Biochemist: The target is an oxidoreductase from an unclassified Streptomyces.

Target sequence: MSTARPAMSPEKRGTTMLELPTPRLLSDDQRDGRACPWCADPVTEDTGIDLGVRPGPLGTPIHPWACQPCVHRVAVERYGRHPRYCQRCERAPDRCEARRTLGRLVEETR

Starting binder: MTFKEMLKESEKIAKKEKKKEPKYEKAVISFQDAGLVINVAITYLDKNGNILDYEQIVFDDVDEKEREKIGKMKNVKVKL

Predicted starting complex, target first:
Amino acid sequence: MSTARPAMSPEKRGTTMLELPTPRLLSDDQRDGRACPWCADPVTEDTGIDLGVRPGPLGTPIHPWACQPCVHRVAVERYGRHPRYCQRCERAPDRCEARRTLGRLVEETR
Amino acid sequence: MTFKEMLKESEKIAKKEKKKEPKYEKAVISFQDAGLVINVAITYLDKNGNILDYEQIVFDDVDEKEREKIGKMKNVKVKL
Repeated sequence: MSTARPAMSPEKRGTTMLELPTPRLLSDDQRDGRACPWCADPVTEDTGIDLGVRPGPLGTPIHPWACQPCVHRVAVERYGRHPRYCQRCERAPDRCEARRTLGRLVEETR
Repeated sequence: MTFKEMLKESEKIAKKEKKKEPKYEKAVISFQDAGLVINVAITYLDKNGNILDYEQIVFDDVDEKEREKIGKMKNVKVKL
């Protein structure tokens, strides 16, 4: 069940770049990483994807985790949108680490 | 993008949401440097300070020097 290798951090994996559904209050399960913030399906450390520690209400940290299909869907959308709003992509598209990271995340979660 | 620009954009989003939800009287804007991006939470409050809603936005074109100004978390209170 568990892998012997450490998982890539959410920052390196790029899942911290994915915006949560807004505006709305998330449930306690969604804030605590037990349910997907997009579809509300239950997730565990074995089935879910870590979205990274983020600021929640009043800056209180939350630890969302999401299901793979939602991460893929949101990553695809973000990957497509990112170059439109990124000066680095406009000036030097081959040098944009954020775009490359999103592209890898899209492929990883296919 | 600078911290001041991120704050102005976040305030603009919050004021636009106030037009849709007039009960939002205040907001707390919370910033976190998450490496490739700055994560931002906007918490909407009523006049008594009760939490009504919140949303998240992500800024991904942030000047490296500006990241140092943010630290791990920074909260800014805004009147709507």

Structural biologist: All structures and changes in binding here come from predictions for each variant, not from measurements.

Biochemist: What does Gln56→Leu do to the starting binder?

Structural biologist: Gln56, in the binder's third strand, touches target Leu20 and Arg54 and hydrogen-bonds to Arg54 and the Pro55 backbone. The modelled interaction gets weaker. Leucine keeps only the Leu20 contact, and in this design nothing seems to compensate for the lost bonds.

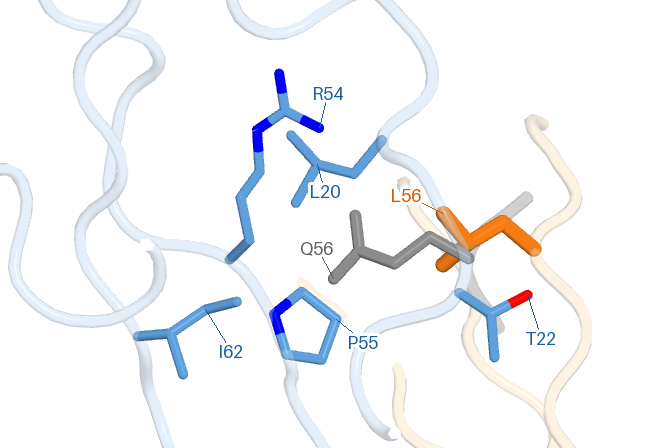
Gln56→Leu near target Leu20, Arg54 and Pro55, with the old side chain gray, the new one orange and target residues blue. Only one of the repeated predictions is pictured each time, with dashes for its possible hydrogen bonds; the text follows the consensus of the predictions, so the two can differ.

Biochemist: And Leu36→Met/Asn39→Ser?

Structural biologist: The binder's loop residue Leu36 rests on target Met17, Glu97 and Thr101, and its second-strand Asn39 on target Pro55. The modelled interaction holds steady. Only the Thr101 contact goes, so these look like tolerable substitutes, but neither is kept.

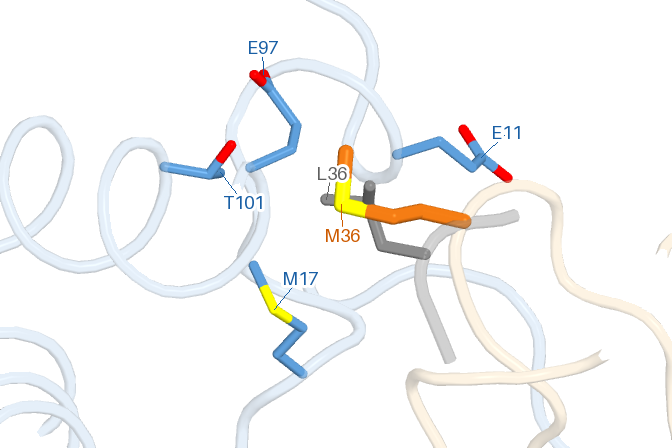
Leu36→Met beside target Met17, Glu97 and Thr101.

Biochemist: What about Gln32→Tyr?

Structural biologist: Gln32, in the binder's first strand, hydrogen-bonds to the target's Val53 backbone and touches Pro55. The predicted interaction is about the same. Tyrosine retains Pro55 but loses the bond, perhaps offset by binder Asn39 bonding to the target's Thr16 backbone.

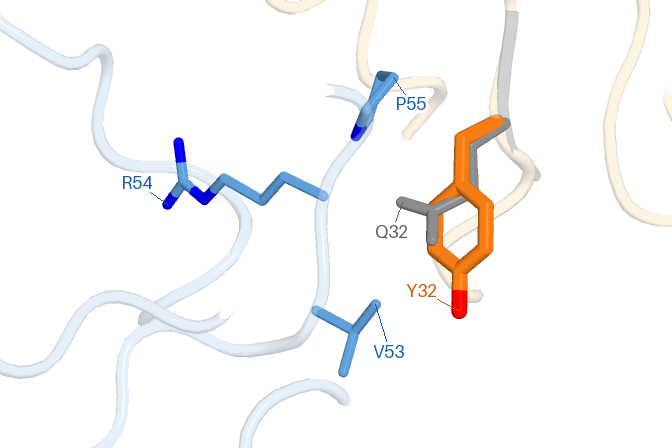
Gln32→Tyr with target Val53, Arg54 and Pro55.

Biochemist: How does Tyr54→Leu/Gln56→Ile fare?

Structural biologist: Binder Tyr54 pairs its backbone with target Arg24 and lies against Gly56 and Pro57, while binder Gln56 bonds to target Arg54 and Pro55. The modelled interaction gets stronger, making this the running best. Leu54 preserves tyrosine's contacts, and Ile56 keeps only target Leu20. Binder Asp53 gains target Arg24, and binder Asn75 bonds to the target's Leu58 backbone. The strand may sit better, though this step cannot apportion credit.

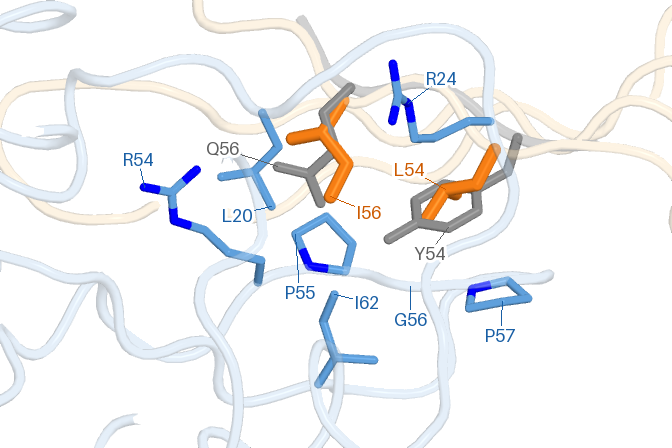
Tyr54→Leu/Gln56→Ile among target Leu20, Arg24, Arg54, Gly56 and Pro57.

Biochemist: With that pair carried forward, what does Asp53→Leu do?

Structural biologist: Binder Asp53 touches target Pro23 and Arg24 and hydrogen-bonds to the Leu25 backbone. Little changes in the modelled interaction. Leucine keeps the packing without the bond, suggesting that neither the bond nor the charge is essential. Asp53 stays.

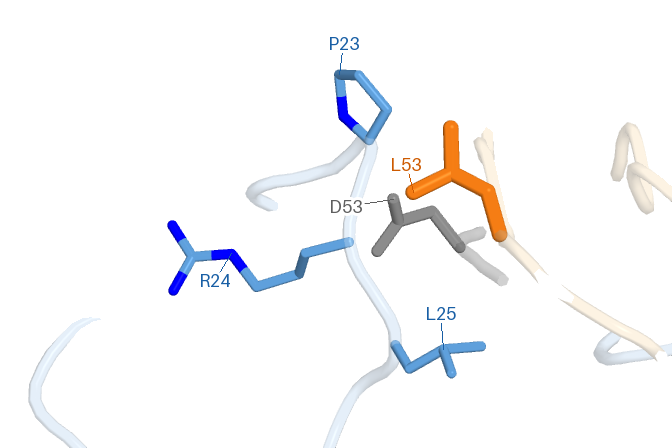
Asp53→Leu alongside target Pro23, Arg24 and Leu25.

Biochemist: Suppose tyrosine returns, with Leu54→Tyr?

Structural biologist: Binder Leu54 pairs with the target's Arg24 backbone and covers Gly56 and Pro57. The reversal weakens the modelled interaction, so leucine itself helps when Ile56 is present. Tyrosine keeps those contacts and adds packing on Arg24, but binder Val58 loses a backbone bond to target Arg78. The larger ring may disturb the fit farther along the strand.

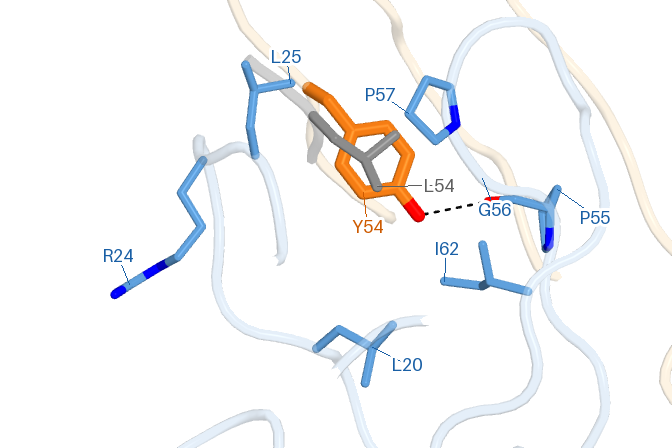
Leu54→Tyr near target Arg24, Gly56 and Pro57.

Biochemist: And Thr43→Val?

Structural biologist: Thr43, in the binder's second strand, touches target Pro57 and Leu58 and hydrogen-bonds to the Leu58 backbone. The modelled interaction gets much weaker. Valine retains only Pro57, and binder Ser30 and Asn75 also lose their bonds to this target segment. Valine has nearly threonine's shape but no hydroxyl, so that group probably anchors a small polar network.

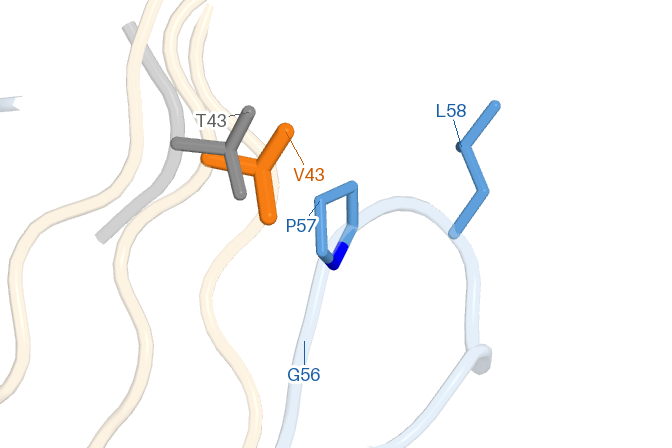
Thr43→Val facing target Gly56, Pro57 and Leu58.

Biochemist: What happens with Gln32→Phe/Val58→Ile?

Structural biologist: Binder Gln32 bonds to target Val53 and touches Arg54 and Pro55. Binder Val58 contacts target Met17, Glu19 and Arg78, bonding through its backbone to the latter two. The result is a weaker modelled interaction. Phe32 packs on target Val53 and Pro55, and Ile58 adds target Leu18, but both positions lose their hydrogen bonds. Tyrosine's earlier tolerance at 32 casts suspicion on Ile58, without isolating it.

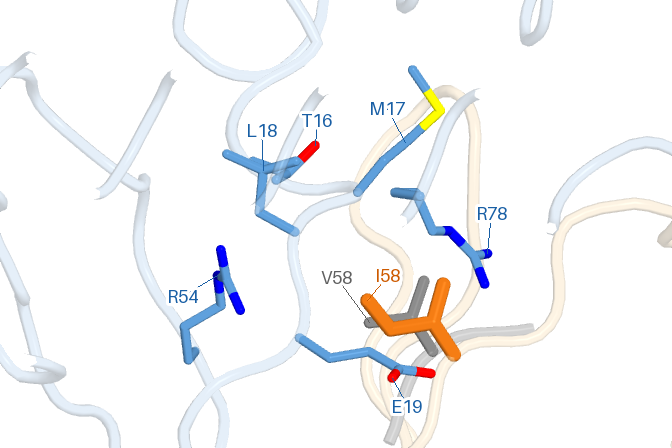
Val58→Ile among target Met17, Leu18, Glu19 and Arg78.

Biochemist: How about Glu17→Lys/Leu52→His?

Structural biologist: Glu17, in the binder's first helix, rests on target Pro23, and binder Leu52 grazes target Leu25. The modelled interaction weakens. Lys17 only brushes Pro23, His52 finds no lasting partner, and binder Leu54 loses its backbone pairing with target Arg24. That loosening could explain the decline, but either mutation might cause it.

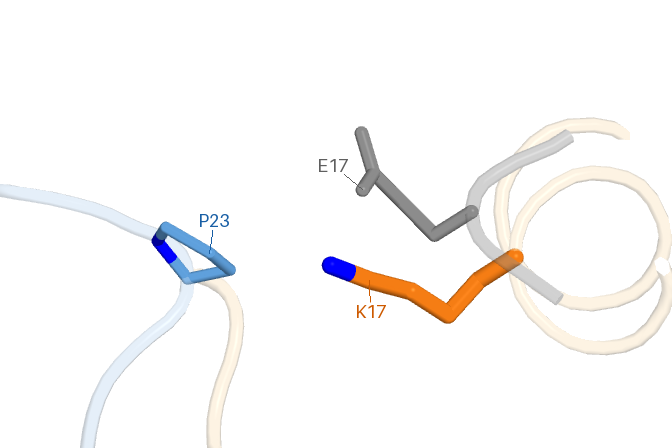
Glu17→Lys next to target Pro23.

Biochemist: And Glu17→Pro/Glu55→Leu?

Structural biologist: Both binder glutamates touch target Pro23, and Glu55 also meets Thr22. The modelled interaction is essentially unchanged, so neither mutation is adopted. Pro17 has no stable target contact, while Leu55 keeps both of its predecessor's. Packing probably matters more than charge at 55.

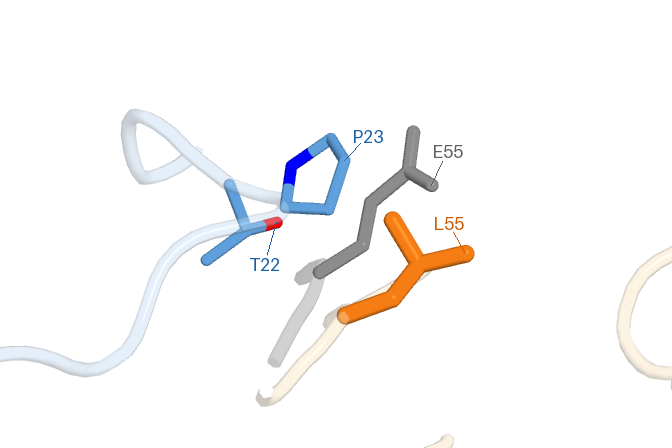
Glu55→Leu against target Thr22 and Pro23.

Biochemist: What comes of Leu54→Arg/Glu55→Asp?

Structural biologist: Binder Leu54 holds target Arg24, Gly56 and Pro57, and binder Glu55 lies on target Thr22 and Pro23. Here the modelled interaction weakens sharply. Arg54 merely skims target Pro21 and Pro23, Asp55 loses steady contact, and binder Ser30 and Thr43 lose their bonds to the target. Charge in leucine's nonpolar site, a shorter residue at 55, or both may dislodge the strand.

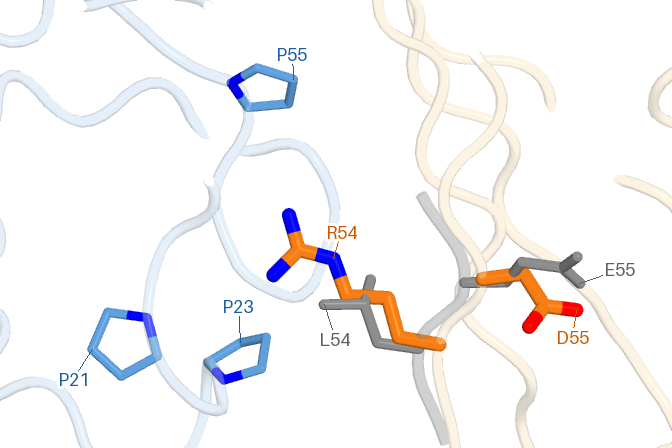
Leu54→Arg/Glu55→Asp near target Pro21, Pro23 and Pro55, with the earlier binder superimposed on the variant's pose.

Biochemist: What about Val28→Ile/Ala41→His?

Structural biologist: Val28, in the binder's first strand, touches target Leu58, and Ala41, in its second, touches target Pro55. The modelled interaction becomes far weaker. No reliable placement of the binder emerges, so the new contacts are unknown. Both side chains grow, making crowding a plausible but unconfirmed explanation.

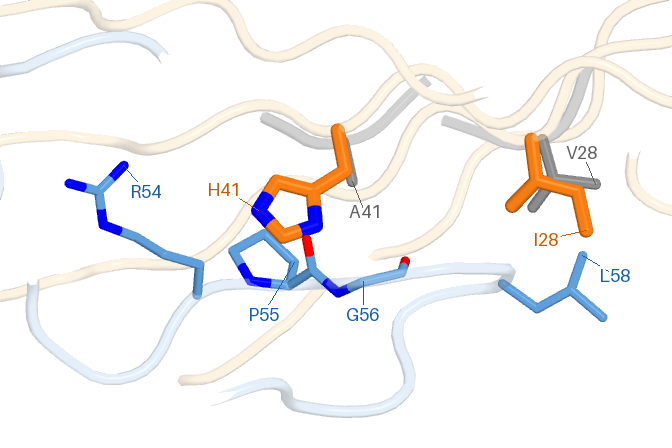
Val28→Ile/Ala41→His near target Pro55 and Leu58, with the variant superimposed on the earlier design's pose.

Biochemist: And Asn39→Gln?

Structural biologist: Binder Asn39 rests against target Pro55. The modelled interaction gets much stronger, and this becomes the running best. Glutamine hydrogen-bonds to the target's Thr16 backbone and packs on Arg54. Its extra methylene probably lets it bridge these separate stretches of the target. Asparagine reaches Thr16 in the Tyr32 variant without a net gain, so that bond alone may not suffice.

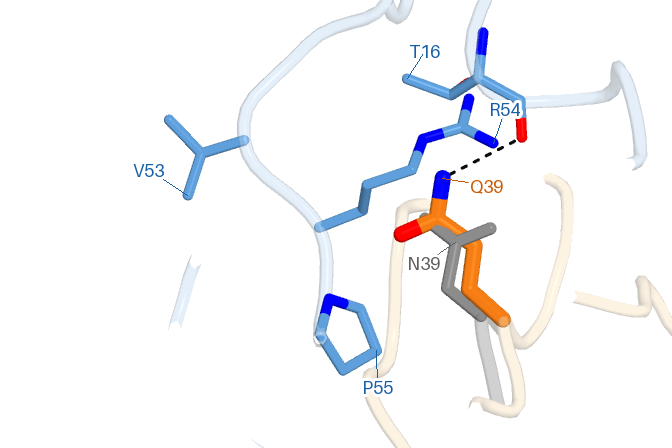
Asn39→Gln with target Thr16, Arg54 and Pro55.

Biochemist: With Gln39 carried forward, what does Gln32→Lys/Ile56→Leu do?

Structural biologist: Binder Gln32 bonds to target Val53 and touches Pro55. Binder Ile56 now pairs with the target's Leu20 backbone and packs on Leu20 and Arg54. The modelled interaction stays level. Lys32 reproduces glutamine's contacts, and Leu56 gives up only target Arg54. Backbone pairing may explain why leucine is tolerated in this setting. The running best stands.

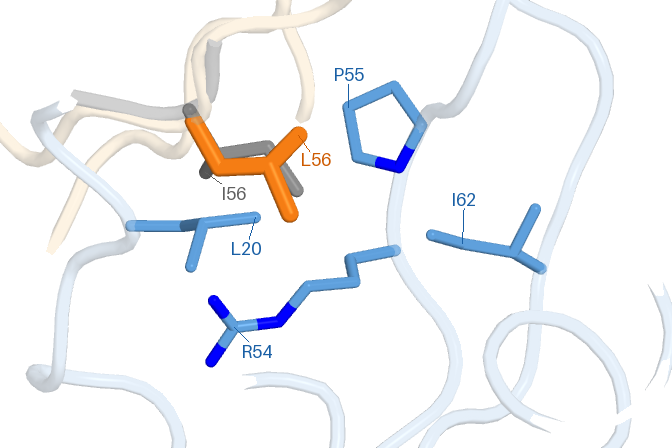
Ile56→Leu near target Leu20, Arg54 and Pro55.

Biochemist: How does Asn75→Gln turn out?

Structural biologist: Asn75, in the binder's fourth strand, hydrogen-bonds to the target's Leu58 backbone. This mutation leaves the modelled interaction weaker. Glutamine keeps the bond, but binder Ile56 loses its pairing with target Leu20, and binder Glu55 loses target Pro21. Accommodating the longer side chain may shift the binder slightly.

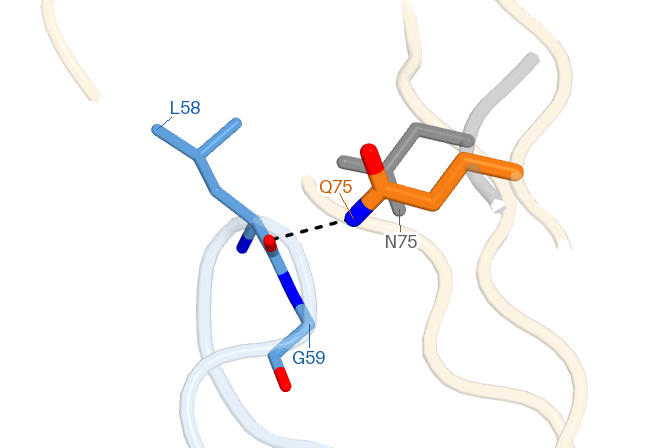
Asn75→Gln beside target Leu58 and Gly59.

Biochemist: And Glu17→Arg/Ile56→Asn?

Structural biologist: Binder Glu17 touches target Pro23, while binder Ile56 engages target Leu20 and Arg54. There is no clear change in the modelled interaction, and neither is kept. Arg17 stays on Pro23. Asn56 loses Arg54 but still touches Leu20 and bonds to Leu20 and Thr22, so polar contacts may substitute for some packing.

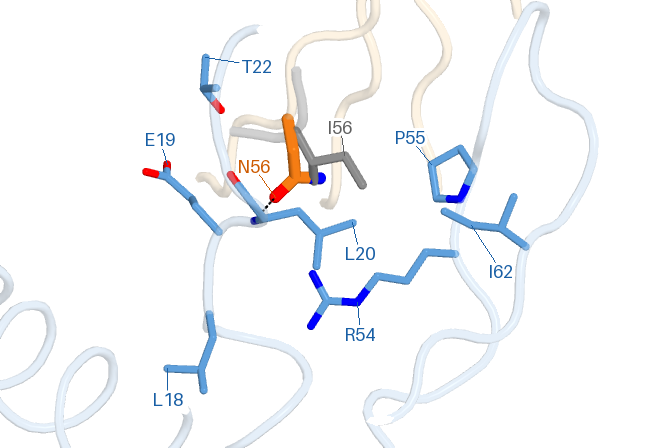
Ile56→Asn among target Leu20, Thr22 and Arg54.

Biochemist: What about Asp61→Ser?

Structural biologist: The binder's loop residue Asp61 touches target Cys86 and Gln87, bonds to the Gln87 backbone and forms a salt bridge with Arg88. The modelled interaction remains about as strong. Serine has only a glancing contact with Gln87, so those contacts appear dispensable, perhaps because water competes for them. Asp61 remains.

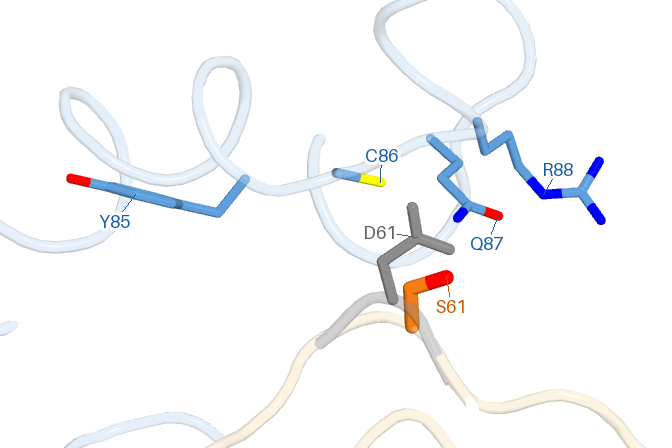
Asp61→Ser near target Cys86, Gln87 and Arg88.

Biochemist: And Glu17→Gln/Phe59→Trp?

Structural biologist: Binder Glu17 sits on target Pro23, and binder Phe59 lightly touches target Arg78. The modelled interaction gets weaker. Gln17 keeps Pro23, Trp59 makes no consistent target contact, and binder Leu45 loses target Leu58. These small shifts don't clearly explain the decline or identify the responsible mutation.

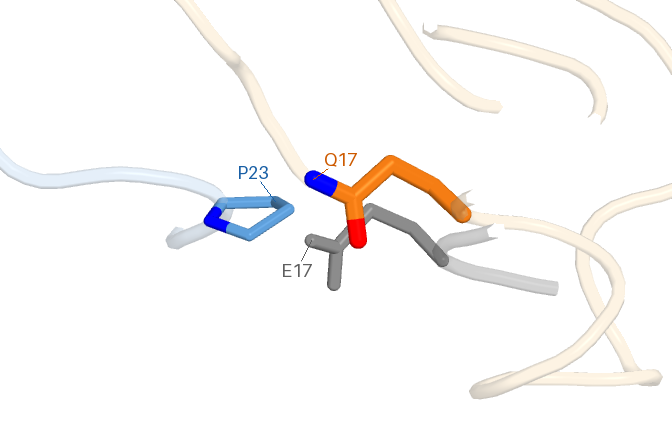
Glu17→Gln beside target Pro23.

Biochemist: Which design is best overall?

Structural biologist: The one carrying Asn39→Gln/Tyr54→Leu/Gln56→Ile. Its modelled interaction is much stronger than the starting binder's, and its interface is confidently predicted.

Final binder: MTFKEMLKESEKIAKKEKKKEPKYEKAVISFQDAGLVIQVAITYLDKNGNILDLEIIVFDDVDEKEREKIGKMKNVKVKL

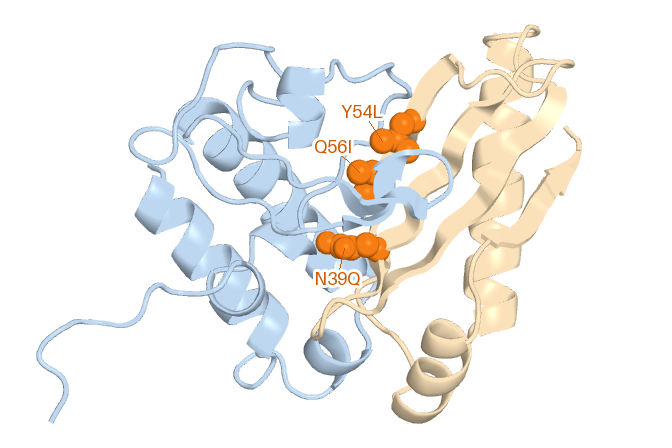
The final complex, with the target pale blue, the binder pale orange and side chains that differ from the start as orange spheres.

Biochemist: So what does this target want from a binder?

Structural biologist: The predictions favor a binder strand that makes backbone bonds with the target between Glu19 and Arg24, while the sheet covers target Val53 through Gly59. On the binder, they favor leucine over tyrosine at 54, against target Gly56 and Pro57, and glutamine at 39, spanning target Thr16 and Arg54. Binder position 43 wants threonine's hydroxyl and position 75 the shorter amide of asparagine, both bonding to the target's Leu58 backbone.

Binder Ile56 and Val58 provide packing and backbone bonds, although 56 accepts alternatives in some settings. Binder positions 32, 53 and 61 look permissive. The predictions argue against removing the hydroxyl at 43, enlarging 28 and 41 together, or combining arginine at 54 with aspartate at 55. Above all, they favor side chains that leave the hydrogen bonds to the target's backbone intact.